# A minibinder against an oxidized purine nucleoside triphosphate hydrolase

The starting design, a helical minibinder of 74 residues, lies across a helix and neighbouring strands of oxidized purine nucleoside triphosphate hydrolase from a Gammaproteobacteria bacterium. All structures and binding effects described here are computed predictions, not measurements.

Target sequence: MRARLEGWQPDLVGTLLFIVQEGRVLLIHKRRGHGAGRINAPGGKLEPGETPLACALRETHEETGVIALGATLRAEMRFLDRAGPDWLGYVFVATGSRGTAVDTPEAAPVWFALDEIPYESMWPDDRLWVPRVLAGDTLRGDFLFENGLLLASRLTPGRFDHPGAGPQRS

Starting binder: MDVFDRMRAALEVYEDDPERALELLREAVAEDEDLSKVDYTPVELVEQAAGIFGAREKDGKARARAQRLLAHVQ

In silico complex, binder last:
Amino acid sequence: MRARLEGWQPDLVGTLLFIVQEGRVLLIHKRRGHGAGRINAPGGKLEPGETPLACALRETHEETGVIALGATLRAEMRFLDRAGPDWLGYVFVATGSRGTAVDTPEAAPVWFALDEIPYESMWPDDRLWVPRVLAGDTLRGDFLFENGLLLASRLTPGRFDHPGAGPQRS
Amino acid sequence: MDVFDRMRAALEVYEDDPERALELLREAVAEDEDLSKVDYTPVELVEQAAGIFGAREKDGKARARAQRLLAHVQ
Repeated sequence: MRARLEGWQPDLVGTLLFIVQEGRVLLIHKRRGHGAGRINAPGGKLEPGETPLACALRETHEETGVIALGATLRAEMRFLDRAGPDWLGYVFVATGSRGTAVDTPEAAPVWFALDEIPYESMWPDDRLWVPRVLAGDTLRGDFLFENGLLLASRLTPGRFDHPGAGPQRS
Repeated sequence: MDVFDRMRAALEVYEDDPERALELLREAVAEDEDLSKVDYTPVELVEQAAGIFGAREKDGKARARAQRLLAHVQ
């Protein structure tokens, strides 16, 4: 873990969004960009002026053709890499959707049963937090990487004043 | 009329009455089974609209109106 997380600022800000319906979650085989060749949740970088929720919805549709409905913020993750860049990731869960997932130039989407999520094909931290987020937890996480290897992790309960947080909002 | 059509119609009111546009957006999402499960703040409500219409290329006018309304409520 970086010793100086106090005053930390990310190099990049991005999102992940899990659509969970009927005991399944929508994931993608990444074709391009960060994490190409891995399985991940739909997501990507914020554009200038874009909020995390708007980004999560846009990226999900770009990568899968699906519009997520009812998305709420479930986690804020700090992904530190010794070689950089450092990421701040906003993680959303949606329980509704419109449209049918289709292959895109960006990704090949697949619905996985919740007990069949292929963690071995995903980033090494995902097995530590994805099951908890999908079970309804709200989390903050810190993850340190070097050369694709997870060196350190910390998960704590999350409370979010940001838009899209669950029942503790307003 | 589906929730997207209702949201688009609500955003057409923005130029004349931004507060009314917000009221109409809230009414539209309240009738959708999935969107109604979340109690959106005004900012979140507009963010949902911006994200949805940002994803639908044919709805470029609705996206622009949602983005302008977002600047209003922030």

On the strand side, binder Phe4 rests against target Ile67 and Arg98, and binder Asp32 forms a salt bridge with that arginine. The binder's loop residues Asp34 and Leu35 cover target Leu69. Along the target helix, the binder's third helix places Glu47 against Thr51 and Leu53, and Ala55 against His61.

## Round 1

The binder substitutions Phe4Tyr and Glu47Arg are together predicted to weaken binding. No reliable pose emerges, so only the old contacts offer clues. Tyrosine adds a hydroxyl near nonpolar target Ile67, while arginine replaces a carboxylate that hydrogen-bonds to target Thr51. Either could be costly.

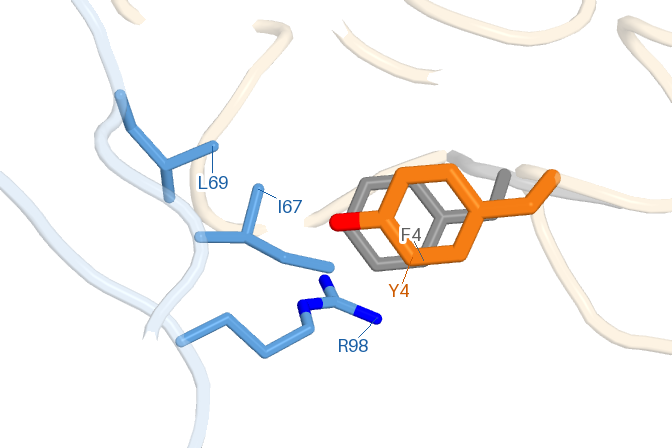
Phe4Tyr beside target Ile67, Leu69 and Arg98, with the old side chain gray, the new one orange and target residues blue. Each close-up shows one of several predicted models, with close polar atoms joined by dashes; the text follows the consensus of the predictions, so the two can differ.

## Round 2

Glu44Phe with Glu47Asn, both in the third helix, is expected to reduce affinity. The original glutamates touch target Gly164 and Thr51, respectively. The variant's placement is uncertain, but the ring may lack a pocket, and the shorter asparagine may not reach the threonine.

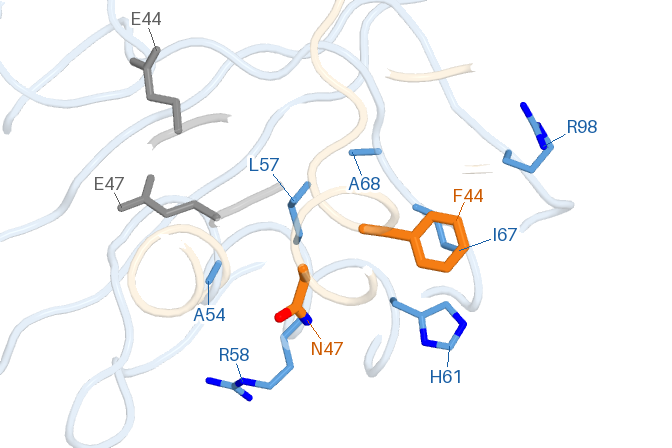
Glu44Phe and Glu47Asn overlaid on the earlier pose, with target Ala54, Leu57, Arg58 and His61 among the residues drawn.

## Round 3

Pairing Asp2Leu with Glu44Asp is predicted to weaken binding. Binder Asp2 has no lasting target partner, while shortening Glu44 might withdraw it from target Gly164. With no dependable model of the complex, the cause stays open.

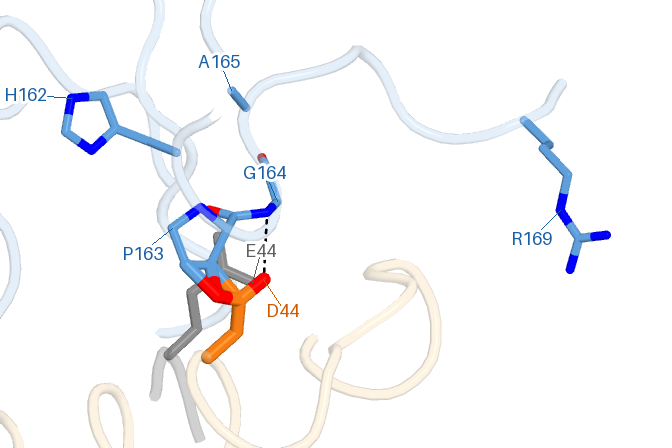
Glu44Asp near target His162, Pro163, Gly164 and Arg169.

## Round 4

The loop substitutions Leu35Gln and Val38Leu are expected to reduce affinity. Glutamine puts a polar amide where leucine meets target Leu69, and the longer residue at 38 may crowd target Gly70 and Thr72. Both readings are tentative, since the variant cannot be placed reliably.

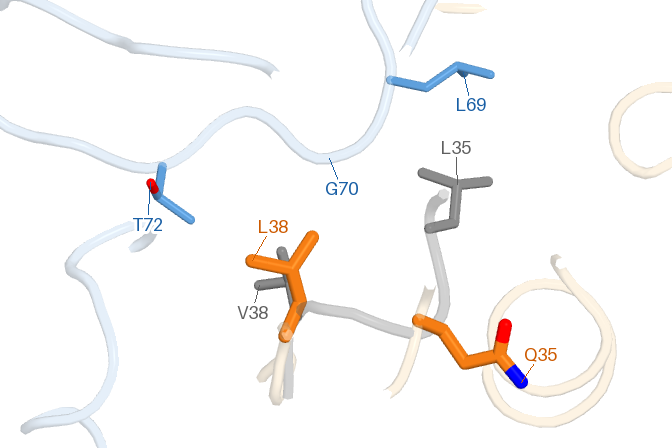
Leu35Gln and Val38Leu overlaid on the earlier pose, beside target Leu69, Gly70 and Thr72.

## Round 5

Asp32Lys and Tyr40Thr are predicted to weaken binding, leaving the start as the best design so far. The new pose is unresolved, but reversing the charge at 32 could turn the salt bridge with target Arg98 into repulsion. Binder Tyr40 only grazes target Gly70 and Ala71, though its loss may also matter.

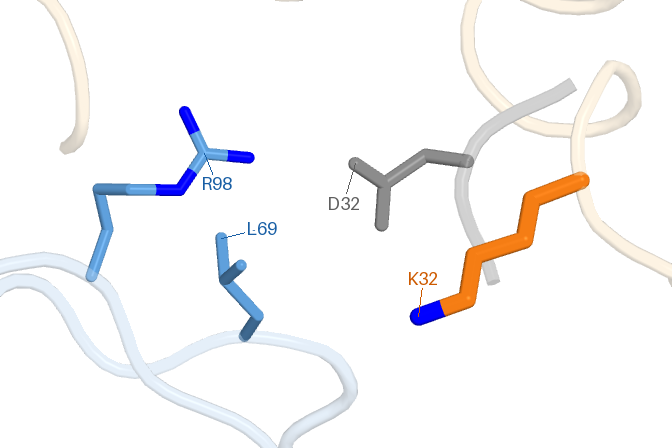
Asp32Lys overlaid on the earlier pose, near target Leu69 and Arg98.

## Round 6

Leu35Phe with Ser36Gly is expected to enhance affinity. The phenyl ring keeps leucine's contact with target Leu69 and extends to Gly70, while the new glycine brushes target Thr95. Binder Ile52 gains target Ile67, although some contacts lapse, including binder Glu47 with target Leu53. A broader nonpolar face, a more pliable loop or both may be responsible. Both substitutions are carried forward.

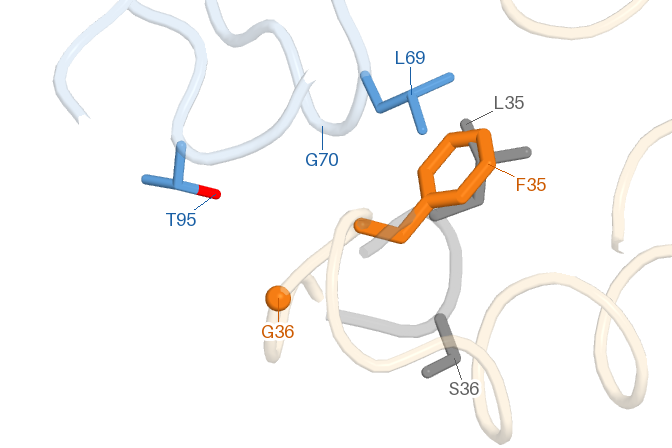
Leu35Phe and Ser36Gly beside target Leu69, Gly70 and Thr95.

## Round 7

Adding Asp39Glu and Glu44Gln is predicted to strengthen binding greatly. Their own contacts explain little: binder position 39 has no steady partner before or after, and 44 trades a glancing contact with target Gly164 for one with Leu53.

The binder shifts, however, bringing its Phe35 against target Ile67 and Arg98 and its Val38 against target Leu69, while its Gln48 leaves target Leu53 and Ala71. Fuller coverage of the strands may underlie the gain. This variant becomes the best design so far.

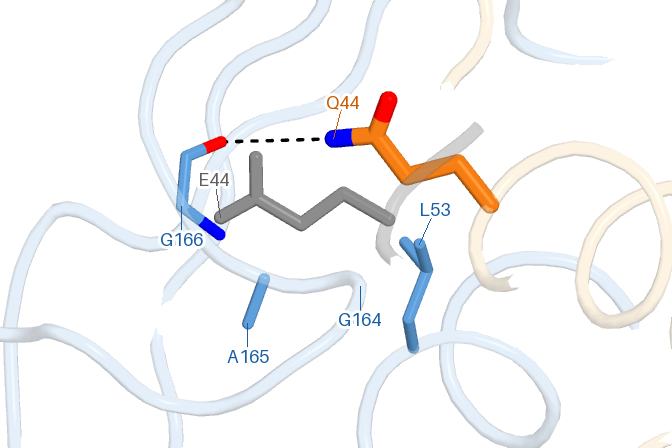
Glu44Gln with target Leu53, Gly164, Ala165 and Gly166.

## Round 8

Glu39Leu and Glu47Trp are expected to reduce affinity sharply. Binder position 39 stays unengaged. The tryptophan lies against target Leu53 and His162 to Gly164, but the hydrogen bond to target Thr51 disappears. As the binder moves, its Phe35 loses target Ile67 and Arg98, suggesting that the added surface is a poor trade.

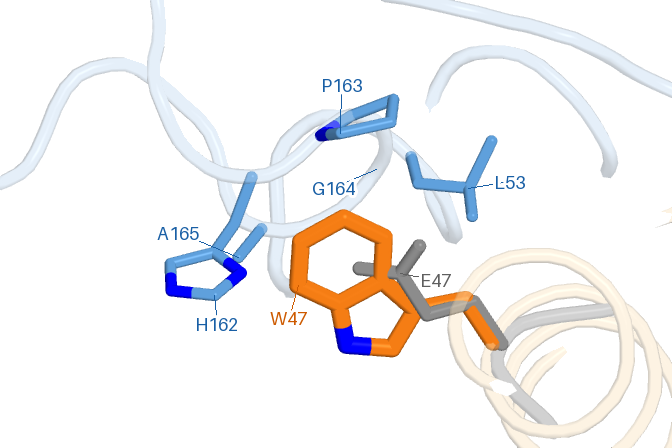
Glu47Trp near target Leu53 and His162 to Ala165, with the old binder overlaid on the new pose.

## Round 9

With Phe35Trp and Val43Thr, binding is predicted to weaken greatly. Tryptophan keeps target Leu69 and adds Gly70 and a backbone hydrogen bond to Thr95, but gives up Ile67 and Arg98. The larger ring may not fit where phenylalanine sits. In the altered pose, binder Glu47 and Gln48 lose their hydrogen bonds to target Thr51 and Ala68. Binder position 43 makes no lasting contact, though threonine could unsettle its helix.

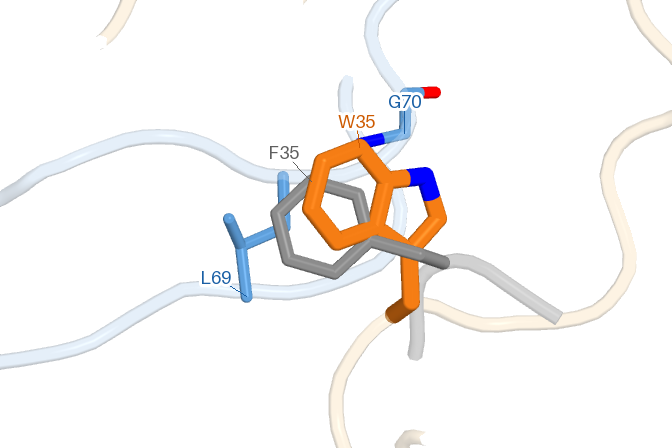
Phe35Trp beside target Leu69 and Gly70, with the old binder overlaid on the new pose.

## Round 10

Asp32Ser plus Glu39Arg is expected to reduce affinity substantially. Serine forfeits the salt bridge to target Arg98, and the new arginine finds no steady partner. The binder repositions so that its Asp2 pairs with Arg98 instead, but its Phe4 and Phe35 both leave target Ile67. The original bridge may therefore help align the nonpolar contacts.

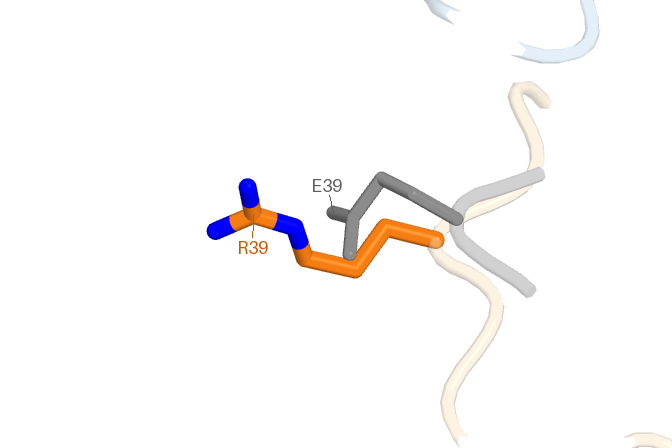
Glu39Arg, with the old binder overlaid on the new pose and no target residue near enough to draw.

## Round 11

Together, Glu47Lys and Gly54Tyr are predicted to weaken binding markedly. Lysine retains target Leu53 but loses the hydrogen bond to Thr51. Tyrosine, replacing a lightly engaged glycine in the third helix, hydrogen-bonds to target Glu50 and meets Ala54 and Arg58. These gains apparently cannot offset a shift that also takes binder Phe4 and Phe35 off target Arg98.

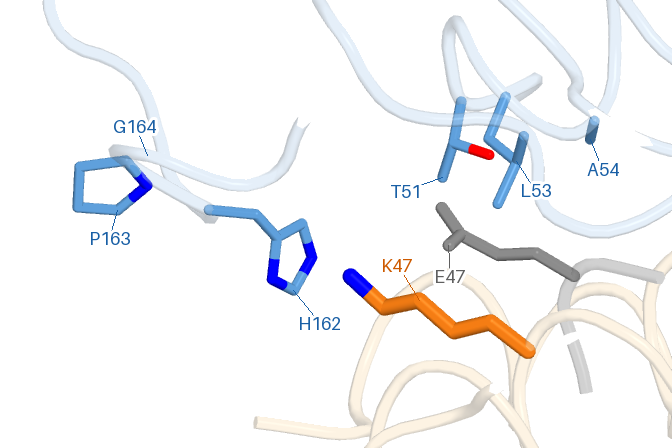
Glu47Lys with target Thr51, Leu53, Ala54 and His162 to Gly164.

## Round 12

Phe35Tyr and Ala55Leu are expected to reduce affinity greatly. The complex cannot be modelled with confidence. The added hydroxyl may be poorly accommodated beside target Ile67 and Leu69, or leucine may be too bulky where alanine nestles against target Arg58 and His61.

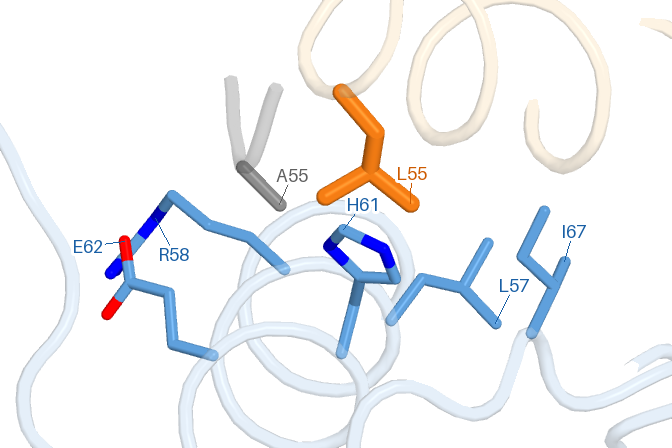
Ala55Leu near target Leu57, Arg58, His61 and Glu62.

## Round 13

Combining Gln44Arg with Glu47Lys is predicted to weaken binding considerably. Arginine reaches target Thr72, while lysine loses target Thr51 and only skims Leu53. The binder moves, parting its Phe35 and Ile52 from target Ile67. The parallel with round 11 suggests that position 47 prefers a hydrogen-bond acceptor, though lysine is never tested alone.

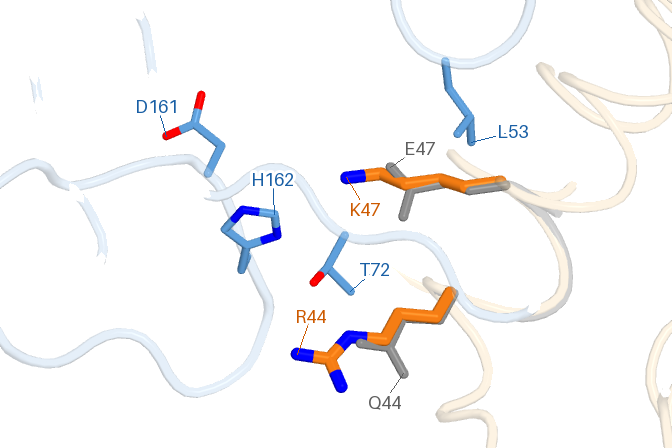
Gln44Arg and Glu47Lys near target Leu53, Thr72, Asp161 and His162, with the old binder overlaid on the new pose.

## Round 14

Phe35Glu with Arg63Tyr is expected to reduce affinity steeply. No trustworthy pose is available, but each change has a plausible cost. Glutamate brings charge to the nonpolar patch at target Ile67 and Leu69. In the binder's fourth helix, tyrosine cannot reproduce arginine's salt bridges with target Glu47 and Glu50, even if it relieves repulsion from target Arg58.

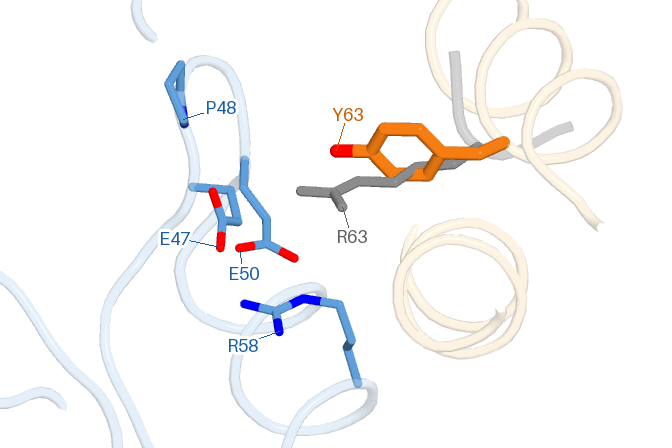
Arg63Tyr beside target Glu47, Pro48, Glu50 and Arg58.

## Round 15

Glu39Met and Gly51Tyr are predicted to weaken binding greatly. Methionine forms no persistent contact. Tyrosine presses against target Leu57 and Arg58, which glycine only grazes, and binder Phe4 comes away from target Ile67 and Arg98. The ring may act as a wedge between the facing helices.

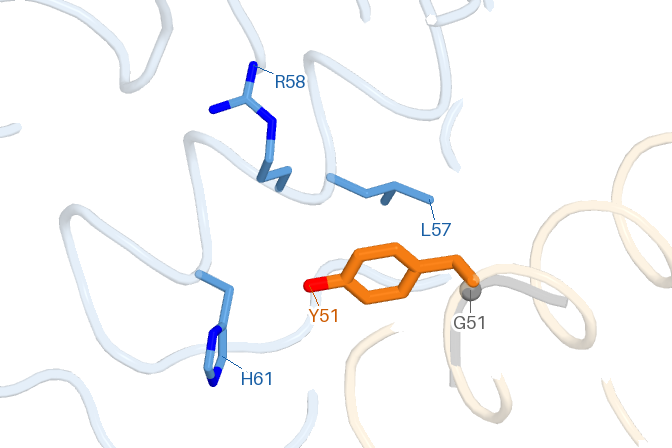
Gly51Tyr near target Leu57, Arg58 and His61, with the old binder overlaid on the new pose.

## What this target wants

The best design overall comes from round 7. It carries Leu35Phe, Ser36Gly, Asp39Glu and Glu44Gln, has a confidently modelled interface, and is predicted to bind far more strongly than the start.

Final binder: MDVFDRMRAALEVYEDDPERALELLREAVAEDEDFGKVEYTPVQLVEQAAGIFGAREKDGKARARAQRLLAHVQ

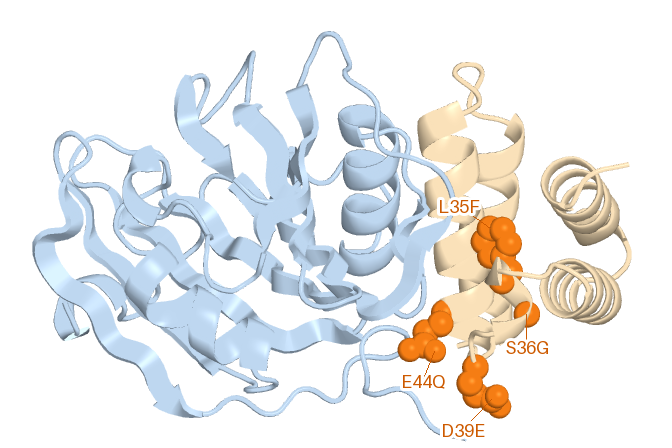
The final complex, with the target pale blue, the binder pale orange and side chains that differ from the start as orange spheres.

Because substitutions come in pairs, preferences at single positions are inferences. On the strand side, the predictions favor nonpolar cover for target Ile67 and Leu69, supplied by binder Phe4, Phe35, Val38 and Ile52. Beside this patch, the binder's acidic Asp32 and Asp34 pair with target Arg98.

The favored design also keeps binder Glu47 hydrogen-bonded to target Thr51, and binder Gln48 and Gln67 to the target backbone at Ala68 and Gly49. Basic residues meet the target's acids: binder Lys58 pairs with Glu62, and binder Arg63 with the target's Glu47 and Glu50. Binder Gly36, Glu39 and Gln44 accompany the gains while making little or no direct contact.

The predictions discourage polar or larger replacements for binder Phe35, loss of the charges at 32, 47 and 63, and bulk at 51, 54 and 55, where glycine or alanine faces the target helix. New contacts appear to be worth little when they draw the binder's phenylalanines away from target Ile67 and Arg98.